Substitutions in a minibinder against a DUF934 domain-containing protein

The site on this DUF934 domain-containing protein mixes exposed aromatic and aliphatic side chains with acidic and basic ones. A binder has to cover the greasy patches while leaving the charges either solvated or paired. All structures here are computed, and every effect on binding is a model's judgment of the interface rather than a measurement.

Target sequence: MLNTALQVLKKDGTIIDNTYQLIAEDGVLPQGDVVLTTAQLDQLAEVSGRKALFVTVNDSPEDHQFPLEQLDTIFIEFAGFNDGRGYSFAALLRRQGFQGELRAVGDIFKDVLNYLKRSGFDTFVIKEGKDIHEAAAGLNDFVNPYQASTAVPQAHYQTGA

Starting binder, 89 residues: SKELEEKIEDTIDKIIALIEQFPEWLPEFLKKRRRKVIEQGKNSLKDFIDQLKTPDSQLILEVQIKIYGEMIRDYTLRLISLIKEYLNQ

Predicted starting complex, target first:
């Protein structure tokens, strides 16, 4: 979280620049787009640009009443690629009515992007050391009829003829 | 409910045992990398089991179990395909 990447992958496969900033060590709220921690939420009204919240494994949406209507983006940190809590947090936030951007950060890369996309994530910060362009190919991995009945919003049937 | 808890624990134990036995039938050239992946998978399953001790939400558990199951199925199928390709070289 503290070391934000310069580039962000979108679920449509395009790559954009990150615009979100952290509050500096001196405590001064920067102008523009800002991502706040849960401890910094009292500063939300003062953000001049887009407003984001950074959610870790300690920030379960069941234990908090986040100001979802005031947020443009929620960052969900994955402590490990095999840590399922971030998927649950995304589902809870959507159930609570969040319509903005869900951004996956942390230990995520090509192999899990299709699961993240199908779970409601819109953008992805690929883990350090992985190529963001190669990762984009993973957005449509493992499309099959079984998955279409439960998790995938739109089934992709393989027509291999 | 105690019977259900026992069935859950028994099912988890079977999943762990299968994970631990998985590398025993794979080719030798894959075994070193497999040990690291298996340890990471066991740690993730232990973290999931620990979450069962804090019953915050049925939705949380349902989503996590579903995602784990889909990943295991999908990557098992991919592994079978890759092994078939390797053996046909």
């Amino acid at each position: 979280m503290l070391n934000t990447a310069l580039q962000v992958l979108k679920k449509d496969g395009t790559i954009i620049d990150n615009t979100y900033q952290l509050i500096a060590e001196d405590g001064v709220l920067p102008q523009g787009d800002v991502v706040l921690t849960t401890a910094q939420l009292d500063q939300l009204a003062e953000v001049s640009g887009r407003k984001a919240l950074f959610v870790t494994v300690n920030d379960s949406p069941e234990d908090h009443q986040f100001p979802l209507e005031q947020l443009d983006t929620i960052f969900i940190e994955f402590a490990g690629f095999n840590d399922g809590r971030g998927y649950s947090f995304a589902a809870l936030l959507r159930r609570q009515g969040f319509q903005g951007e869900l951004r996956a950060v942390g230990d995520i890369f090509k192999d899990v992007l299709n699961y993240l996309k199908r779970s409601g994530f819109d953008t992805f910060v690929i883990k350090e050391g992985k190529d963001i362009h190669e990762a984009a190919a993973g957005l449509n991995d493992f499309v099959n009829p079984y998955q279409a009945s439960t998790a995938v919003p739109q089934a992709h049937y393989q027509t291999g003829a | 409910s105690k019977e259900l808890e026992e069935k859950i624990e028994d099912t988890i134990d079977k999943i762990i045992a299968l994970i631990e036995q998985f590398p025993e039938w794979l080719p030798e050239f894959l075994k070193k990398r497999r040990r690291k992946v298996i340890e990471q998978g066991k740690n993730s399953l232990k973290d999931f089991i620990d979450q069962l001790k804090t019953p915050d939400s049925q939705l949380i558990l349902e989503v996590q179990i579903k995602i784990y199951g889909e990943m295991i199925r999908d990557y098992t199928l991919r592994l079978i395909s890759l092994i078939k390709e390797y053996l046909n070289q």

The starting binder, our initial lead, docks mainly through its third helix. Each step modifies the current lead. Substituted residues are always the binder's, and the partners they touch are the target's.

We begin with Gln21→Arg and Ser57→Ala. Gln21, in the first helix, has no stable partner, while Ser57, in the third, hydrogen-bonds to Glu62. The predicted effect on binding is a large improvement, and the variant becomes the current lead. Arg21 lies against Asn82 and forms a salt bridge with Asp83, despite nearby Arg85, while Ala57 loses its bond. The pose shifts, bringing binder Lys14 and Ala17 onto target Phe81. Recruiting the first helix plausibly explains the gain, though neither substitution is isolated.

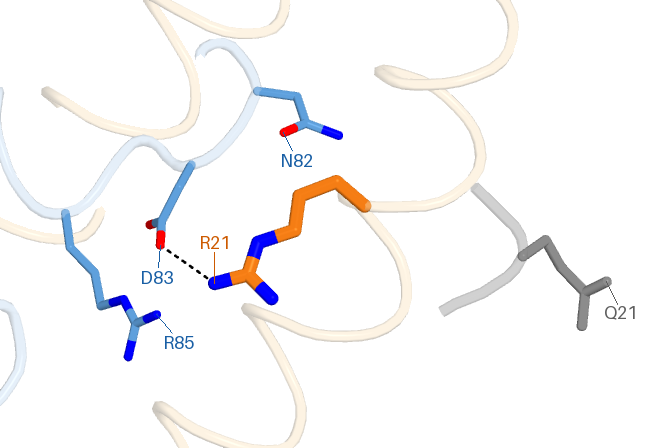
Gln21→Arg near target Asn82, Asp83 and Arg85, with the old side chain gray, the new one orange and target residues blue. Throughout, dashed lines are the polar contacts of just the one model drawn; some don't hold up in repeat predictions, and the text doesn't count them.

Next come Ala17→Gln and Glu70→Asp. Ala17 touches Phe81 and bonds through its backbone to Asn82; Glu70 pairs with Arg118. The variant does essentially nothing to predicted binding and is set aside. Gln17 keeps both partners, and Asp70 retains the salt bridge while touching Tyr115, so the chemistry changes little.

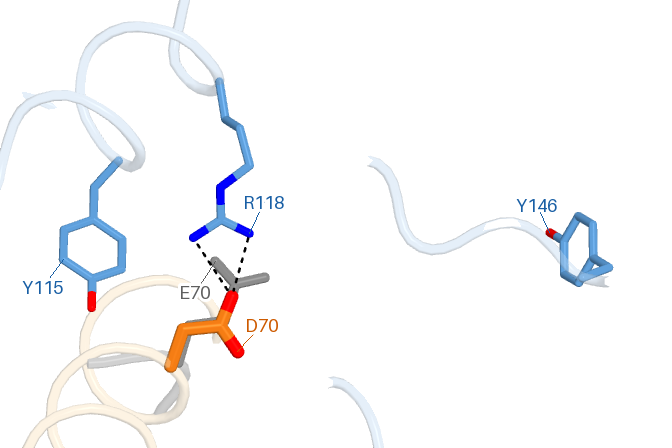
Glu70→Asp near target Tyr115, Arg118 and Tyr146.

Ile60→Glu replaces a third-helix residue resting against Ser88 and Leu92. The complex is predicted to form less readily, so the lead stands. Glu60 loses Leu92, and binder Lys32, Arg33 and Lys36 lose their salt bridges to target Glu62. An acid probably suits neither the hydrophobic leucine nor the neighboring negative charge.

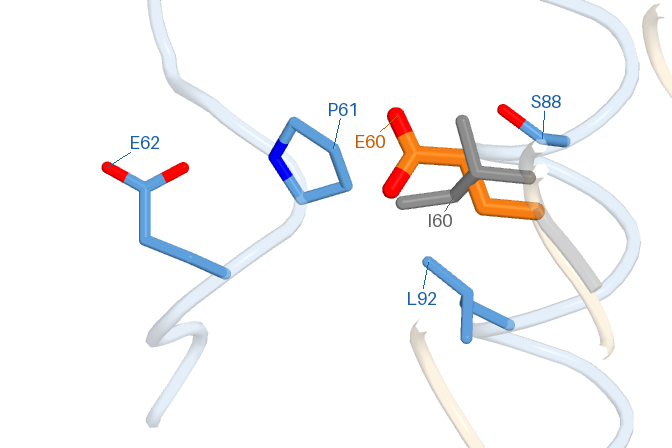
Ile60→Glu near target Pro61, Glu62, Ser88 and Leu92.

Arg33→Gln and Ile38→Arg both alter the first helix, where Arg33 pairs with Glu62 and Ile38 has no lasting partner. The variant is predicted to be a better binder and becomes the current lead. Gln33 only grazes Glu62 and Arg38 finds no partner, while binder Lys32 settles against Glu62 and Tyr68 against Gly84. The Arg33 bridge seems dispensable, but the contacts do not clearly explain the gain.

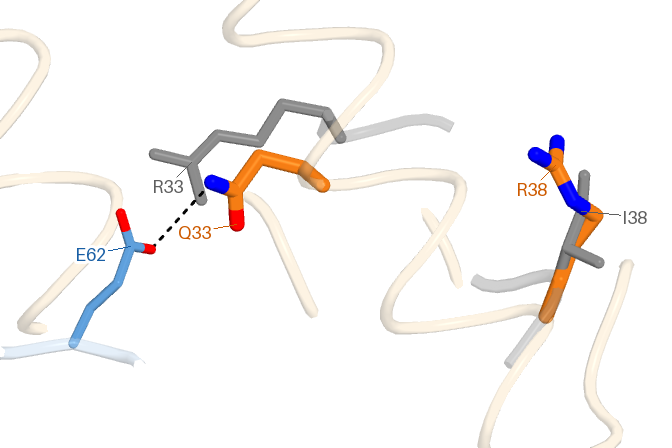
Arg33→Gln and Ile38→Arg, with target Glu62.

The following step combines Val63→His and Leu87→Met in the third helix. Val63 sits against Tyr87 and Ser88; binder Leu87 is off the interface. The computed effect on binding is a reduction, and both are dropped. Met87 stays uninvolved. His63 bonds to Ser119 but leaves Ser88, and binder Tyr68 loses its hydrogen bonds to the target backbone. The bulkier, polar ring may disturb the helix's seating, though it is not tested alone.

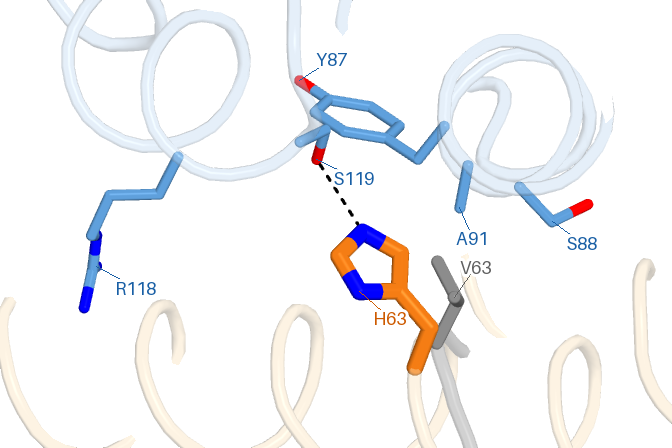
Val63→His near target Tyr87, Ser88, Ala91, Arg118 and Ser119.

Pro23→Ile changes a first-helix residue with no consistent target contact. It improves predicted binding and is carried forward. Ile23 has no partner either, but binder Ile60 gains contact with Glu62 and a backbone bond to Ser88. The effect is presumably indirect: proline lacks the amide hydrogen used in helical bonding, so replacing it may reshape or steady the helix.

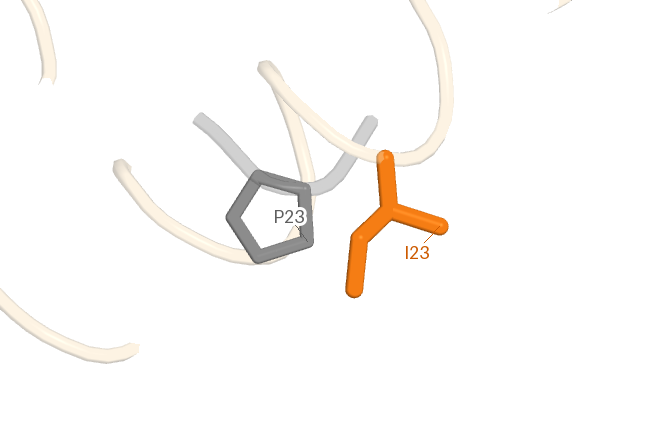
Pro23→Ile, with no target residue close enough to draw.

Ile60→His comes with Tyr75→Arg. Ile60 now touches Glu62, Ser88 and Leu92, and Tyr75, further along the helix, hydrogen-bonds to Asp111. The complex is expected to form as readily as before, leaving the lead unchanged. His60 keeps Leu92 and bonds to target Ser60, Glu62 and Ser88; Arg75 forms a salt bridge with Asp111. The new polar interactions may only repay the cost of shedding water.

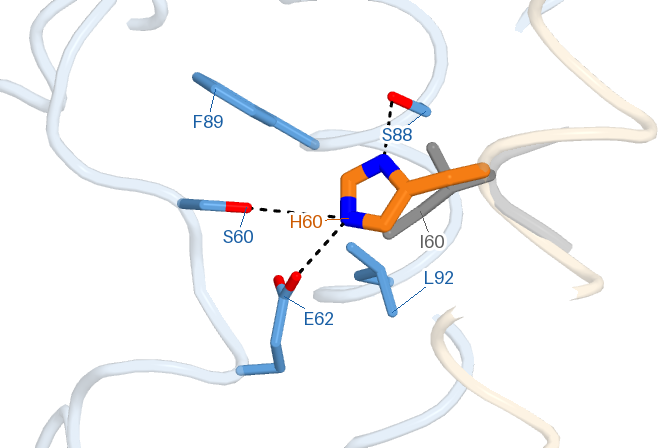
Ile60→His near target Ser60, Glu62, Ser88, Phe89 and Leu92.

Lys66→Leu and Glu70→Asp both concern Arg118, which lies near the like-charged Lys66 and pairs with Glu70. The variant is predicted to bind as well as the current lead, which stays. Leu66 has no partner, and Asp70 keeps the bridge while bonding to Gln147. The repulsion removed was probably weak.

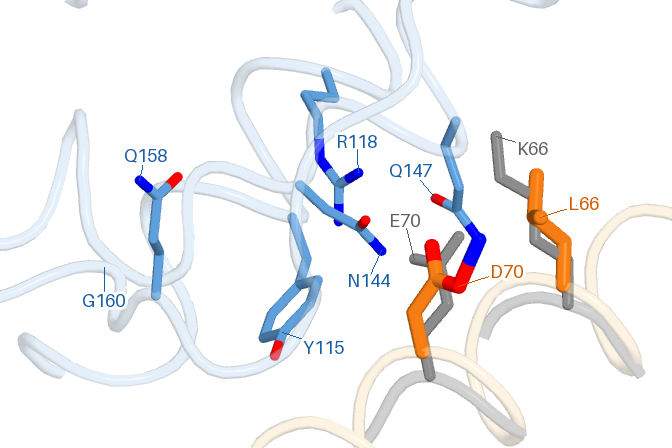
Lys66→Leu and Glu70→Asp near target Tyr115, Arg118, Asn144 and Gln147.

Arg21→Lys is paired with Leu77→Phe. Arg21 contacts Asn82 and Asp83, while Leu77, in the third helix, lacks a partner. The predicted effect is neutral, and neither is kept. Lys21 retains only Asn82, and Phe77 reaches Pro145. Either the Asp83 bridge is not essential or the new contact offsets its loss.

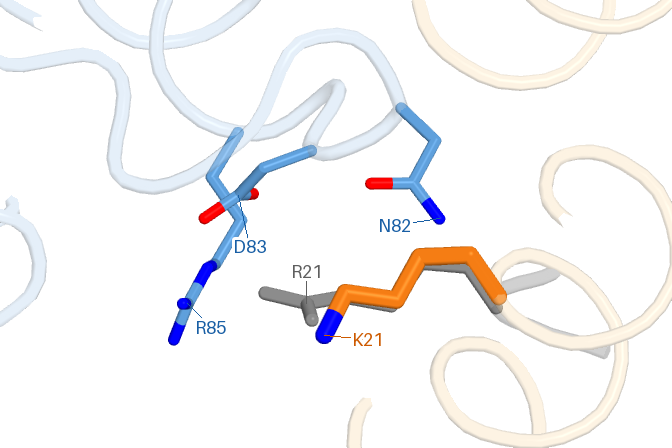
Arg21→Lys near target Asn82, Asp83 and Arg85.

Leu18→Phe enlarges a first-helix residue lying against Phe81 and Asn82. It does essentially nothing to computed binding and is not adopted. The ring additionally reaches Val112, but target Asp111 trades binder Tyr75 for Lys14, so gains and losses may cancel.

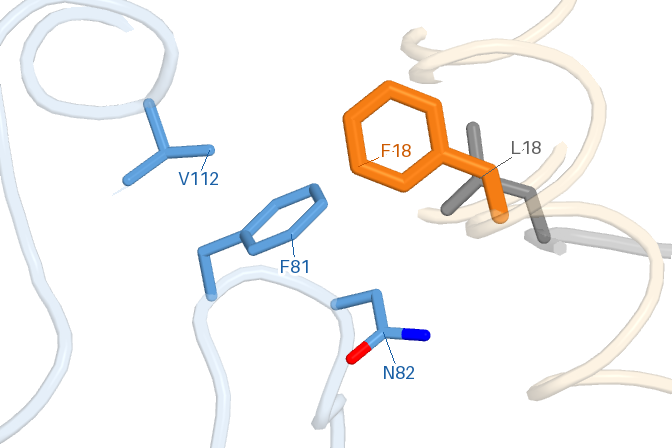
Leu18→Phe near target Phe81, Asn82 and Val112.

Lys36→Gln removes a first-helix charge paired with Glu62 and Asp63. The complex should form as readily, by prediction, and the lead stands. Gln36 hardly reaches either acid. Binder Lys32 still pairs with both, which may make Lys36 redundant.

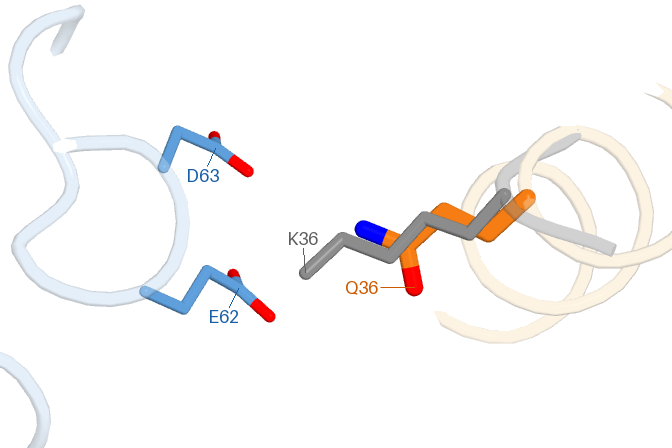
Lys36→Gln near target Glu62 and Asp63.

Leu18→Ile is combined with Leu59→Phe. Leu18 touches Phe81 and Asn82, and Leu59, early in the third helix, meets Ala91, Leu92 and Arg95. The variant is predicted to be a worse binder and is discarded. Ile18 loses Asn82. Phe59 keeps its partners, but binder Pro55 and Asp56 lose Arg95 and Leu92, respectively. Branching at 18 or crowding at 59 could be responsible.

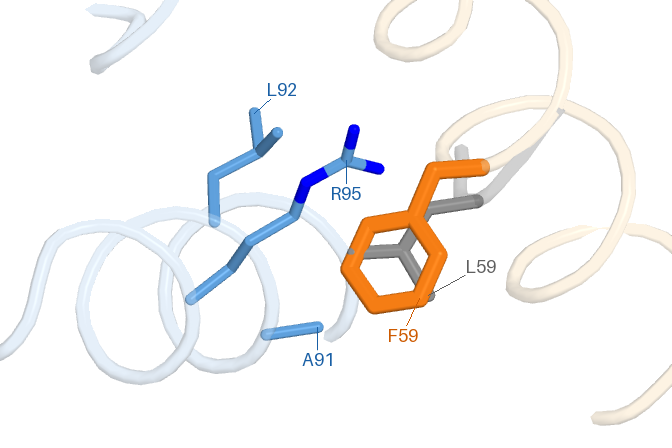
Leu59→Phe near target Ala91, Leu92 and Arg95.

Pro55→Val and Arg78→Tyr lie toward opposite ends of the third helix. Pro55 bonds through its backbone to Arg95, and Arg78 pairs with Asp111. The modelled effect on binding is neutral, so the lead remains. Val55 leans on Arg95 and Tyr78 on Pro145, while binder Lys14 picks up Asp111, perhaps compensating.

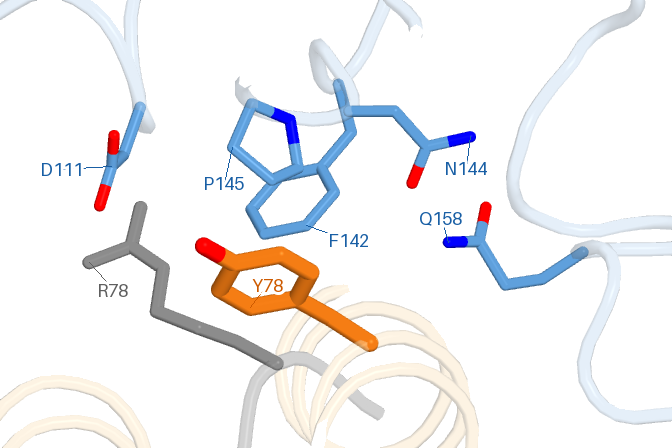
Arg78→Tyr near target Asp111, Phe142, Asn144 and Pro145.

Asp56→Val replaces an acid resting against Leu92. It leaves predicted binding essentially unchanged and is not kept. Val56 merely brushes Glu62, Leu92 and Arg95, probably burying too little surface to benefit from its hydrophobicity.

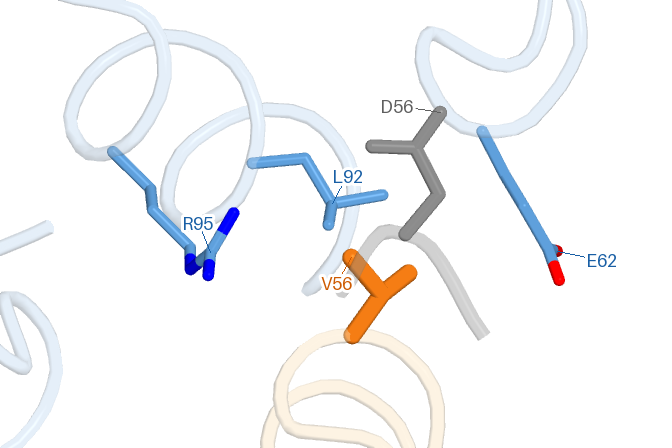
Asp56→Val near target Glu62, Leu92 and Arg95.

Leu18→Phe returns with Leu77→Glu. Leu18 touches Phe81 and Asn82, and Leu77 has no partner. The complex is predicted to form as readily, and the lead holds. Phe18 again reaches Val112, while Glu77 makes no stable contact, suggesting a permissive position.

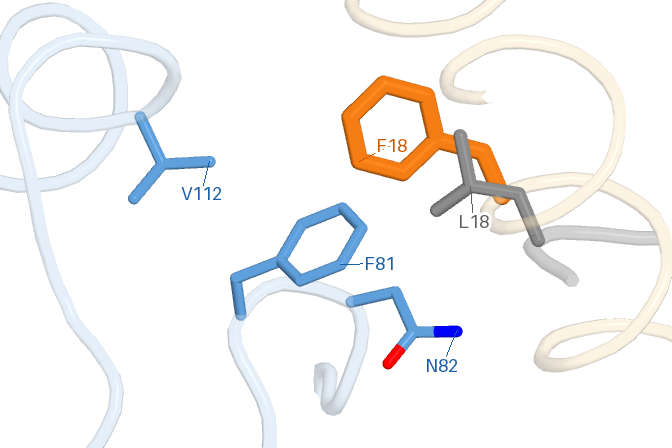
Leu18→Phe near target Phe81, Asn82 and Val112.

Lys36→Leu and Asp74→Asn each remove a charge. Lys36 pairs with Glu62 and Asp63; Asp74, in the third helix, bonds to Tyr115 and touches Phe142. The variant is expected to be as good a binder as the current lead, which stays. Leu36 only skims the acids. Asn74 swaps Phe142 for Val143 and keeps the Tyr115 bond, which apparently needs no charge.

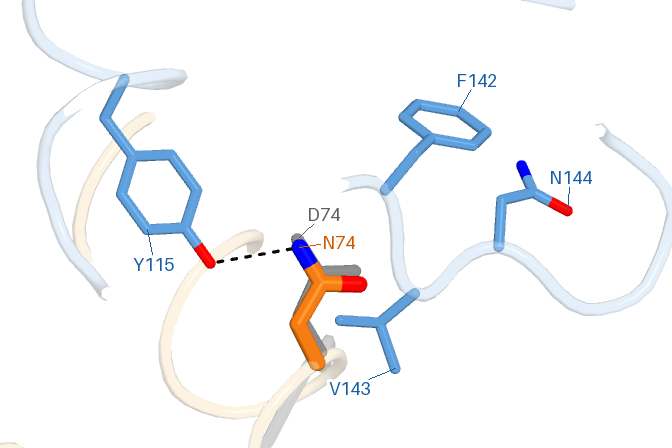
Asp74→Asn near target Tyr115, Phe142, Val143 and Asn144.

Asp10→Glu accompanies Ile67→Leu. Asp10, in the first helix, has no regular partner, and Ile67, in the third, rests on Tyr87. The predicted effect is neutral, and neither is retained. Glu10 remains unengaged, while Leu67 keeps Tyr87 and adds Gly84 and Tyr115. Either aliphatic shape seems adequate there.

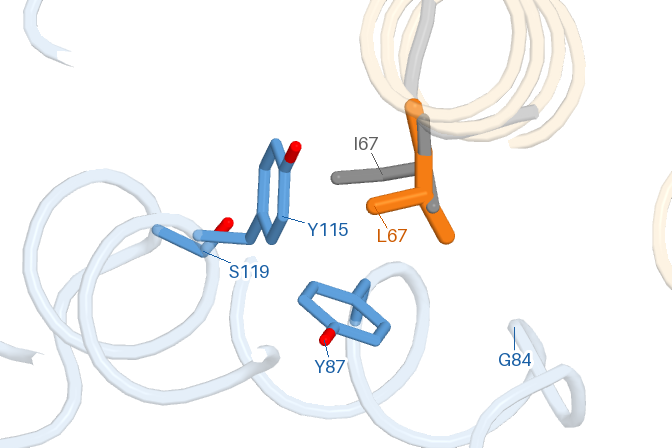
Ile67→Leu near target Gly84, Tyr87, Tyr115 and Ser119.

Glu70→Val and Tyr75→Phe remove the groups that bond to Arg118 and Asp111, respectively. Together they do essentially nothing to predicted binding and are set aside. Val70 touches Tyr115, and Phe75 meets Asp111, Tyr115 and Phe142. Nonpolar contact may make up for the lost polar bonds.

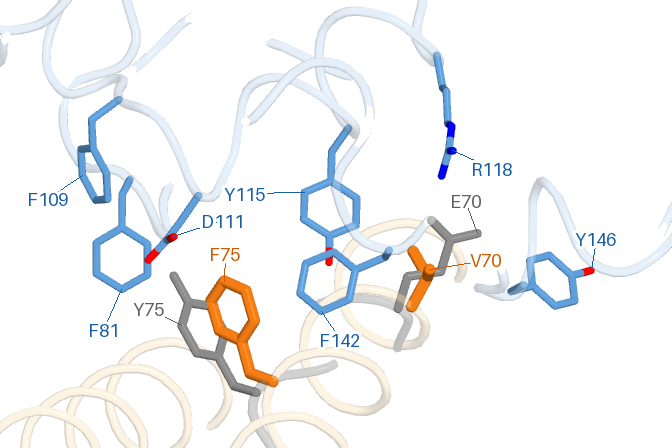
Glu70→Val and Tyr75→Phe near target Asp111, Tyr115, Arg118 and Phe142.

The best design overall carries Gln21→Arg, Pro23→Ile, Arg33→Gln, Ile38→Arg and Ser57→Ala. It is predicted to bind far better than the start, with a confidently modelled interface.

Final sequence: SKELEEKIEDTIDKIIALIERFIEWLPEFLKKQRRKVREQGKNSLKDFIDQLKTPDAQLILEVQIKIYGEMIRDYTLRLISLIKEYLNQ

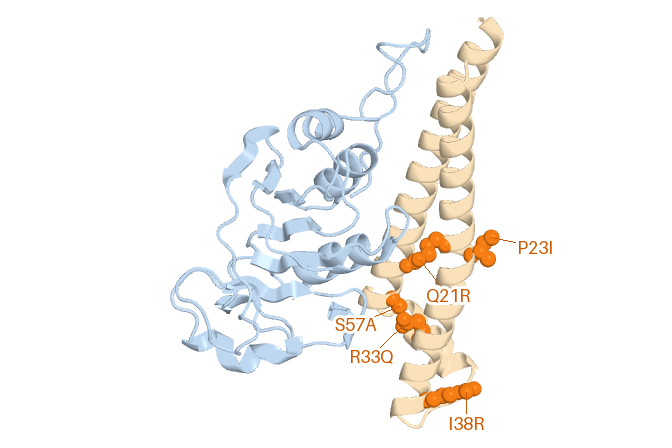
The whole final complex, with the target pale blue, the binder pale orange and side chains that differ from the start as orange spheres.

The predictions favor a binder that engages this target with both its first and third helices. In the third, aliphatic Leu59, Ile60, Val63 and Ile67 cover the target surface from Tyr87 to Arg95, while Gln64 and Tyr68 hydrogen-bond around target Gly84. In the first, Lys14, Ala17 and Leu18 cover target Phe81, with a long basic residue at 21 beside Asn82. Isoleucine is favored over proline at binder position 23.

Binder lysines complement target Glu62 and Asp63, but individual salt bridges often prove replaceable, and extra contacts around target Asp111 and Tyr115 bring no predicted gain. The clearest thing to avoid is glutamate at binder position 60, although histidine appears tolerated. Histidine at 63, phenylalanine at 59 and isoleucine at 18 also warrant caution, though each loses predicted binding only in a paired test.